User: The target is an ImmA/IrrE family metallo-endopeptidase from Francisella.

Target sequence: MTNEEVRKKANEVYKECSLKTPINLVKLANDLDYKVKISDLSNMDKDDLNTVSGAILYDDKTILIDSRQNPNRQRFTLAHEIGHLILNHRGSEDYSIDYRIQGQSERKEIEANIFASELLAPRDEVLEWAKKNKSDDGYVWLAKFVADFEISYQASEIRLETLGIPYV

Starting minibinder: MDYSGMTRSRRLLEIQIEFLLRNGRLTDEQKEEYRRKYERYKKEFDEDDLWEIVAYMFYDEIPDDLYAELRKEL

Folding the sequences together gives this model.
């Protein structure tokens, strides 16, 4: 899929599932018939470059999220794993494992991250939010965006910059 | 670093990478791997794609309070 096709798919899911920011990702996973379990996954690590961030157990209908991640990263990882499900990224095996550092270069991993980013802060929701929250001088407040969407400062700045929304 | 000739998004990205490598809680091996990935991505992707793709490479590797302080230098 192209990057734009992935963003379009994320926005379709947002609308079809009647989602509202900040998104309840556990409920979305459950609507896809998947349980979410947050636990220490360090026994699945291979080395310093292959530390596990998340996994999908397809036969068990379970998404595993590594508890060593901070809460914002856990939300992103869960959205990423949901992206793999919705984008039909399943291979021939009955599980998939996502590594924190090494796995980020594959095309499927890139697609899942674009899906996650768009789902957590959908373009139309952000644009509508900006219209309501723009100050007299034409800027939005980064801290208010962070609070309203429940994503990190870093991710918020990336999103606002990508959408061309002036912010302070 | 000389940021002249960069778009605002590219400048922001370069600054975020520098902050990650200096302030992130990473081992030397992990820092080098992130450095290698970023250099490879710069060769593989044009400016518009690079910004989006790198967004998740180091998502939340920098604590929010530190990021807020560092961003004042942008």
């Amino acid at each position: 899929m192209t990057n734009e096709e992935v963003r379009k798919k994320a926005n379709e899911v947002y609308k079809e599932c009647s989602l509202k920011t900040p998104i309840n990702l556990v409920k979305l996973a459950n609507d896809l018939d998947y349980k979410v379990k947050i636990s220490d996954l360090s026994n699945m690590d291979k080395d310093d470059l292959n530390t596990v961030s998340g996994a999908i157990l397809y036969d068990d209908k379970t998404i595993l999220i590594d508890s060593r991640q901070n809460p914002n990263r856990q939300r992103f990882t869960l959205a990423h794993e949901i992206g793999h499900l919705i984008l039909n990224h399943r291979g021939s095996e009955d599980y998939s494992i996502d590594y924190r550092i090494q796995g980020q270069s594959e095309r499927k991993e890139i697609e899942a991250n674009i899906f996650a980013s768009e789902l957590l802060a959908p373009r139309d929701e952000v644009l509508e939010w900006a219209k309501k929250n723009k100050s007299d001088d034409g800027y939005v407040w980064l801290a208010k965006f962070v609070a309203d969407f429940e994503i990190s400062y870093q991710a918020s700045e990336i999103r606002l910059e990508t959408l061309g929304i002036p912010y302070v | 670093m000389d940021y002249s000739g960069m778009t605002r998004s590219r400048r922001l990205l370069e600054i975020q990478i520098e902050f990650l490598l200096r302030n992130g809680r990473l081992t030397d091996e992990q820092k080098e791997e992130y450095r290698r990935k970023y250099e490879r991505y710069k060769k593989e992707f044009d400016e518009d794609d690079l910004w989006e793709i790198v967004a998740y490479m180091f998502y939340d590797e920098i604590p929010d309070d530190l990021y807020a302080e560092l961003r004042k230098e942008l």

Model: All structures and binding outcomes here are computed predictions, not measurements.

User: Which direction does binding move with Y56N+M57E?

Model: Binder Tyr56, in helix 3, rests against target Phe76 and Asn113, while Met57 has no steady partner. Predicted binding stays about flat, so the parent sequence stands. Asn56 keeps both contacts and Glu57 only grazes Asn113, which may explain the tie.

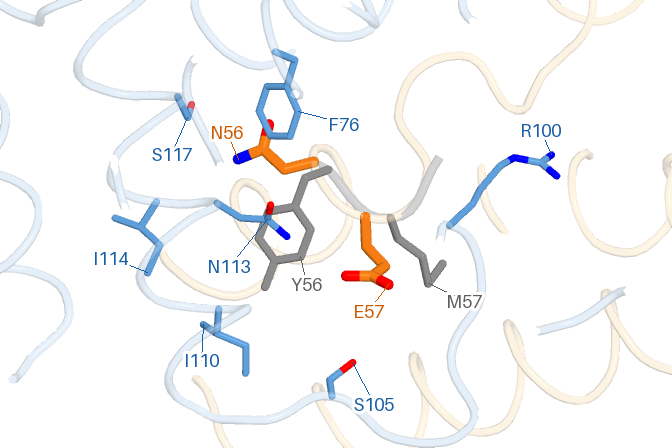
Y56N+M57E near target Phe76 and Asn113, with old side chains gray, new ones orange and target residues blue. Each close-up shows one of several predicted models, with close polar atoms joined by dashes; a bond that most other predictions lack is treated as absent in the text.

User: I'm worried M57R might wreck binding. Should I be?

Model: Met57 has no steady target contact to lose, and no, predicted binding hardly changes. Arg57 hydrogen-bonds to the backbone of target Ile101, but losses elsewhere, including binder Glu61's salt bridge to target Arg100, may cancel the gain. Met57 stays.

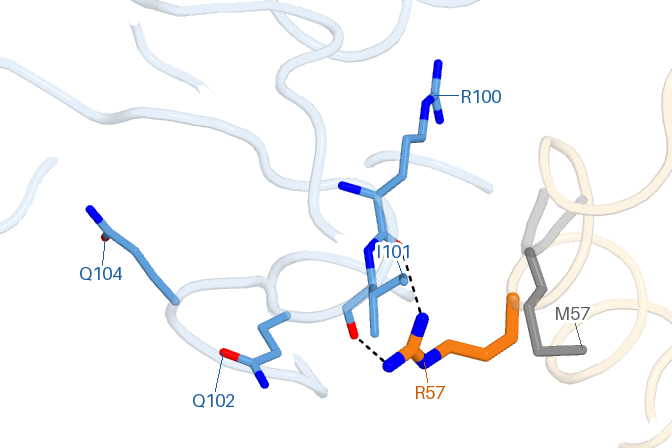
M57R near target Arg100 and Ile101.

User: Explain briefly how E33S+E52H changes binding.

Model: Binder Glu33 touches target Ile101, and Glu52 forms a salt bridge with target Arg7. The pair sharply erodes predicted binding. The mutant cannot be placed reliably; losing the charge pair is a plausible cause, though neither mutation is isolated.

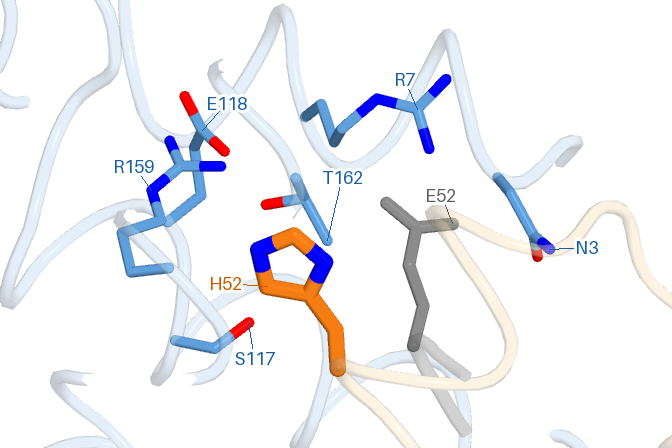
E52H near target Asn3 and Arg7.

User: How does Y34F+E52F change affinity?

Model: Binder Tyr34 also touches target Ile101, while Glu52 pairs with Arg7. Predicted affinity falls, and the binding geometry is uncertain. Both mutants lacking Glu52 suffer, hinting that its negative charge matters, but each carries a second mutation.

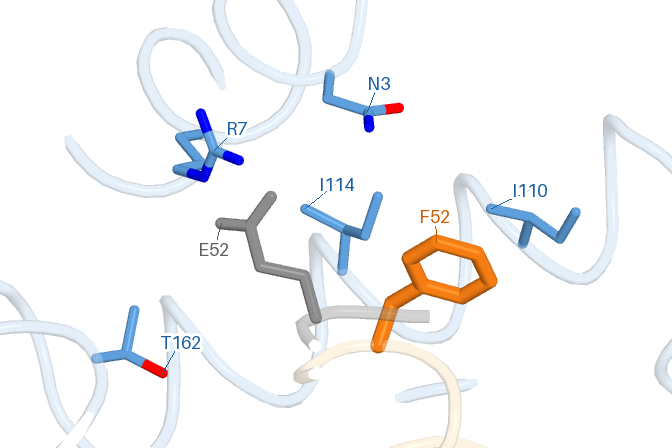
E52F overlaid on the parent's pose, near target Arg7 and Ile114.

User: Estimate whether L12F+Y56F improves, impairs or maintains binding.

Model: Binder Leu12, in helix 1, meets target Glu161, and Tyr56 meets target Phe76 and Asn113. Predicted binding improves greatly, making this the parent sequence. The binder shifts, and Phe56 keeps those partners, adds target Ile114, Ser117 and Ile158, and hydrogen-bonds through its backbone to Asn113. Phe12 has no steady contact. A ring without the hydroxyl may settle better into this largely nonpolar patch, though either mutation could contribute.

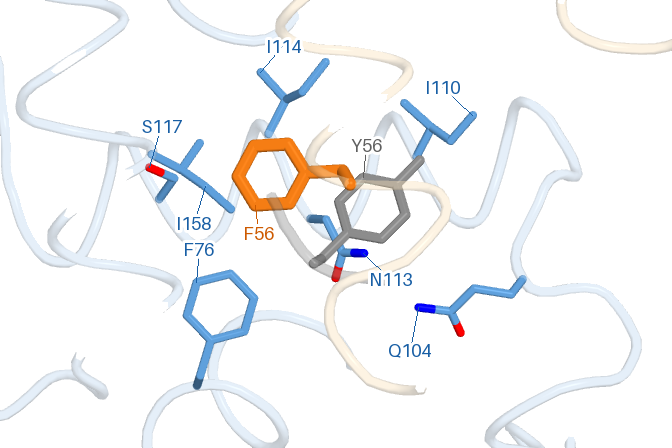
Y56F among target Phe76, Asn113, Ile114 and Ile158.

User: Which way does binding move with F58L?

Model: Binder Phe58 only brushes target Gln154. Predicted binding moves steeply downward. Leu58 brushes the same residue, but the binder repositions. That local contact doesn't explain the loss; perhaps the ring supports the binder's own fold.

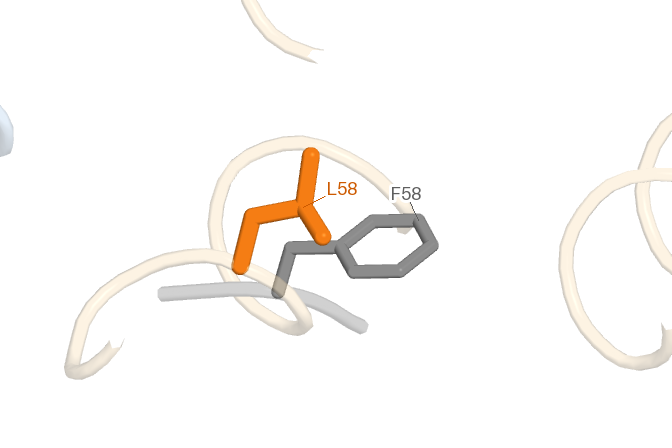
F58L, with no target residue close enough to draw.

User: Should I worry that D49Y+F58Y might wreck binding?

Model: Binder Asp49 touches target Asn3 and hydrogen-bonds to it through its own backbone; Phe58 skims target Gln154. Yes, binding is predicted to worsen greatly. No dependable arrangement emerges, so contacts cannot show which tyrosine is responsible.

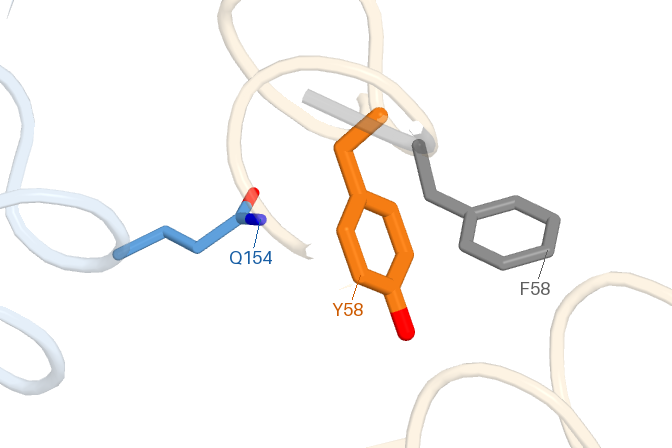
F58Y beside target Gln154.

User: What does Y41N+F56S do?

Model: Binder Tyr41, in helix 2, lies against target Arg107 and Ile110 and hydrogen-bonds to the target backbone at Ser105 and Arg107. Phe56 fills the patch around target Phe76. Predicted binding erodes severely. Asn41 scarcely reaches the target, while Ser56 hydrogen-bonds to target Asn113 and the Ile110 backbone but loses Phe76 and Ile158. These polar bonds probably cannot replace the packing of two rings.

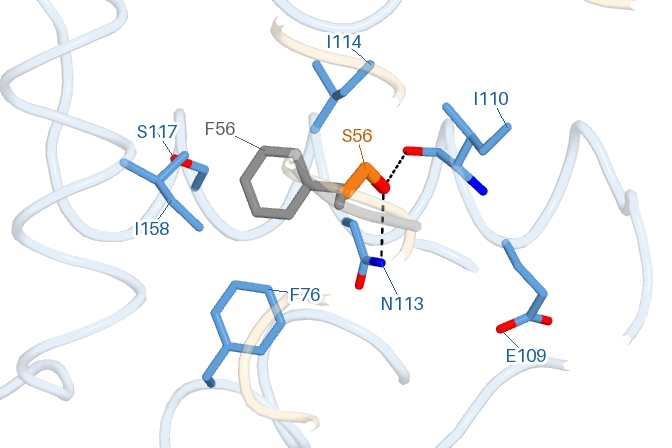
F56S near target Phe76, Ile110 and Asn113.

User: How does D60Y change affinity?

Model: Binder Asp60 hydrogen-bonds to target Ser53 and, through its backbone, to target Arg100. Predicted affinity drops sharply. Tyr60 instead lies against target Phe76 and His80, and the binder shifts, suggesting that the bulky ring cannot fit the original polar site.

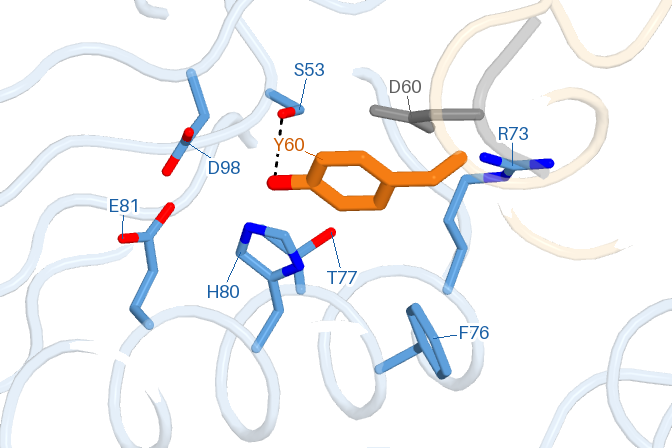
D60Y near target Ser53, Phe76 and His80.

User: Would you expect R71K to improve, impair or maintain binding?

Model: Binder Arg71, in helix 4, leans on target Glu157 and forms a salt bridge with it. The mutation is predicted to impair binding badly, leaving no reliable placement. Lysine keeps the charge, so arginine's reach and broad hydrogen-bonding group may be what count.

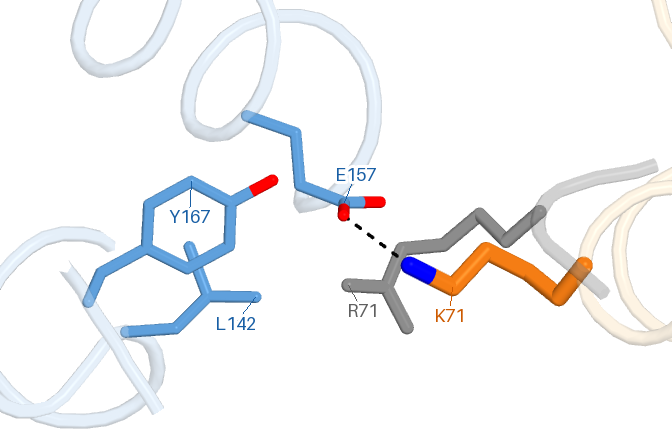
R71K near target Leu142 and Glu157.

User: Which direction does binding take with M57I?

Model: In the current parent sequence, Met57 touches target Ser105. Predicted binding goes far downward, and the new contacts are uncertain. Glutamate and arginine are tolerated here in the starting background, so isoleucine's branching near the backbone may disturb helix 3.

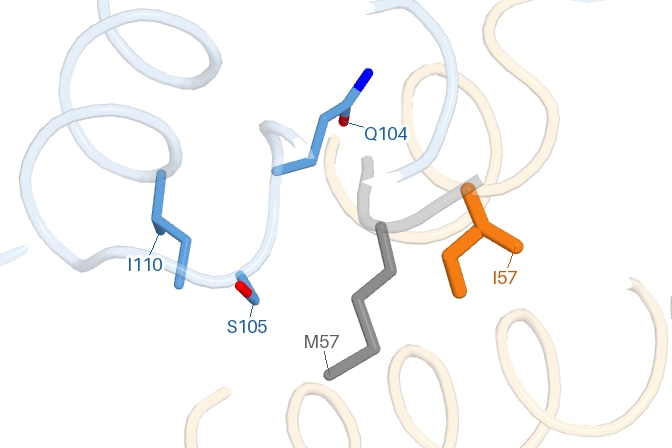
M57I near target Ser105 and Ile110.

User: I'm worried Y67S might wreck binding. Should I be?

Model: Binder Tyr67, in helix 4, lies across target Tyr153, Gln154 and Glu157, hydrogen-bonding to the last. Yes, predicted binding is much weaker. Ser67 keeps that bond but loses the packing, and the binder shifts. The ring's surface seems to matter beyond its hydroxyl.

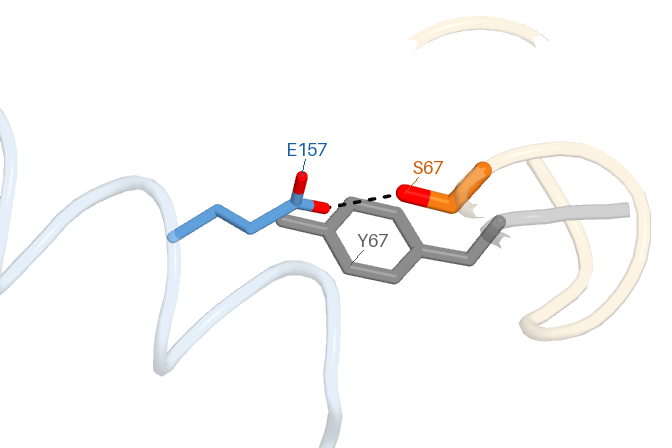
Y67S beside target Glu157, with the old binder overlaid on the new pose.

User: Explain briefly how D60N changes binding.

Model: Binder Asp60 bonds to target Ser53 and Arg100. The mutation boosts predicted binding and joins the parent sequence. Asn60 keeps only the Ser53 bond, while binder Glu44 gains a salt bridge to target Arg107 and binder Phe45 meets target Asn3. Unlike tyrosine, asparagine removes the charge while preserving size, which may suit this site.

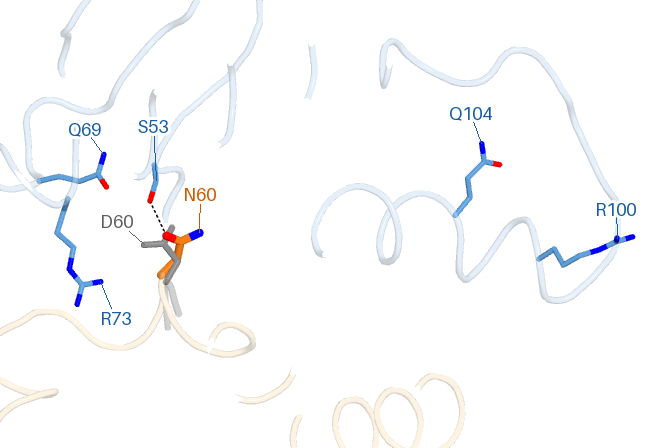
D60N near target Ser53, Arg73 and Arg100.

User: What does F56M do to affinity?

Model: Binder Phe56 now contacts target Phe76, Asn113, Ser117 and Ile158. Predicted affinity falls steeply. Met56 retains all but Ser117, and binder Glu44 loses its salt bridge. A flexible chain probably fills this patch less well than a flat, rigid ring.

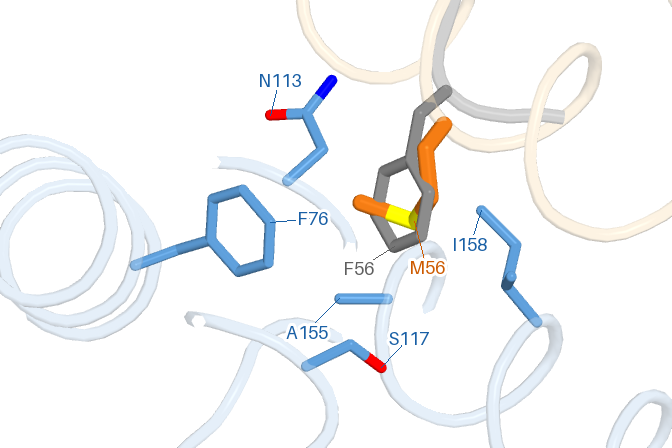
F56M among target Phe76, Ser117 and Ile158.

User: Estimate whether E61L improves, impairs or maintains binding.

Model: Binder Glu61 just grazes target Leu49. Predicted binding is roughly maintained. Leu61 settles against target Ile101, but binder Asn60 loses its hydrogen bond, possibly an even trade. The parent sequence keeps Glu61.

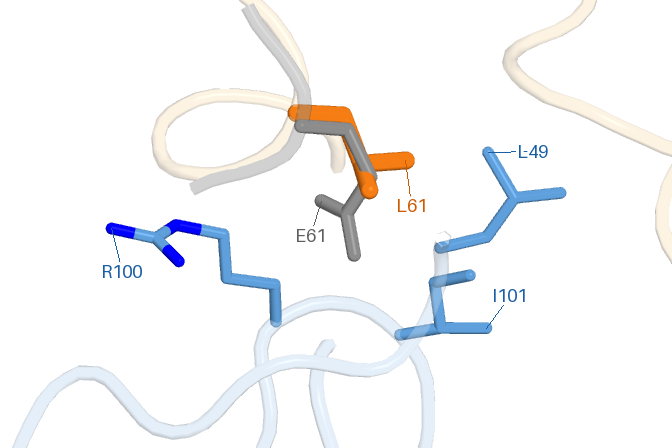
E61L near target Leu49 and Ile101.

User: Where does binding go with R40E?

Model: Binder Arg40, in helix 2, forms a salt bridge with target Glu106. Predicted binding heads sharply downward. Glu40 finds no steady partner, the binder moves, and its Phe56 loses target Ile158. Reversing the charge likely turns attraction into repulsion.

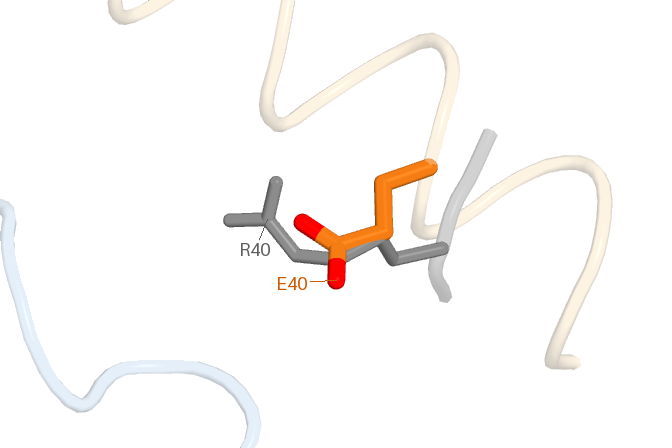
R40E, with the old binder overlaid on the new pose and no target residue close enough to draw.

User: Should I worry about T7S+F12L wrecking binding?

Model: Neither binder Thr7, in a loop, nor Phe12 steadily touches the target. Yes, binding is predicted to worsen greatly. Ser7 makes no steady contact and Leu12 regains target Glu161, while contacts from binder Tyr41, Glu44 and Phe45 are lost. Phe12 may help position the helices, but the effect of T7S cannot be separated.

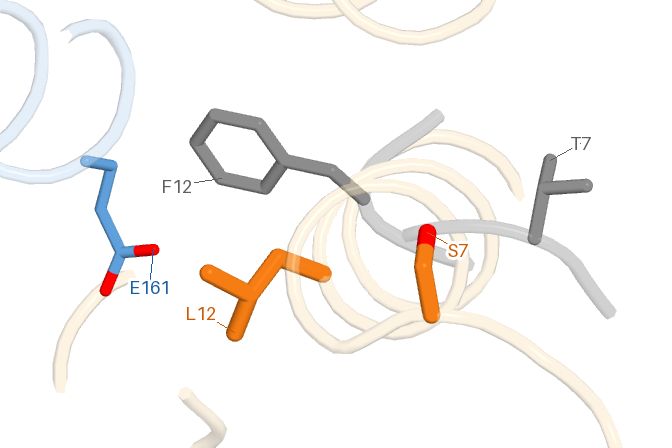
T7S+F12L with target Glu161, the old binder overlaid on the new pose.

User: Which design comes out best, and what does this target want?

Model: The best carries L12F+Y56F+D60N and is predicted to bind far better than the start, with a confidently modelled interface.

Final sequence: MDYSGMTRSRRFLEIQIEFLLRNGRLTDEQKEEYRRKYERYKKEFDEDDLWEIVAFMFYNEIPDDLYAELRKEL

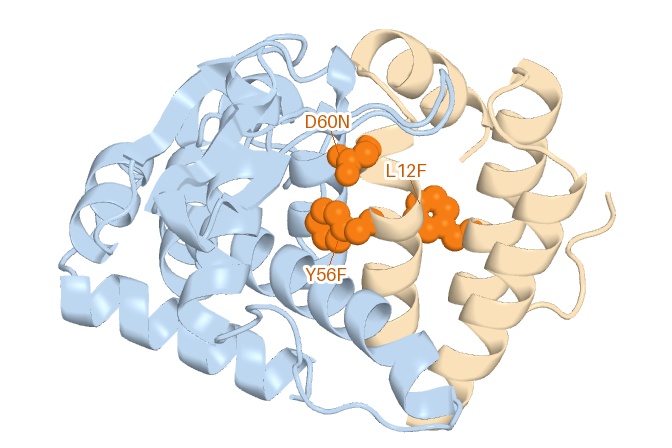
The final complex, with the target pale blue, the binder pale orange and side chains that differ from the start as orange spheres.

The predictions favor a nonpolar center on binder helix 3, with phenylalanine at 56 against target Phe76 and Ile158. Binder Trp51, Ile53, Ala55 and Tyr59 add packing, although no mutant tests them. At binder position 60, they favor a small, neutral hydrogen-bonding side chain facing target Ser53.

Around that center, they favor binder Tyr67's ring against target Tyr153 and Gln154, and complementary charges: binder Arg40 with target Glu106, and binder Arg71 with target Glu157. Paired mutations give less certain support to binder Glu52 facing target Arg7 and binder Tyr41 against target Ile110.

They disfavor a bulky ring at 60, methionine at 56, serine at 67, a reversed charge at 40 and even lysine at 71. Isoleucine at 57 and replacements for Phe58, and possibly Phe12, also fare poorly, so a binder residue with little target contact is not necessarily free to change.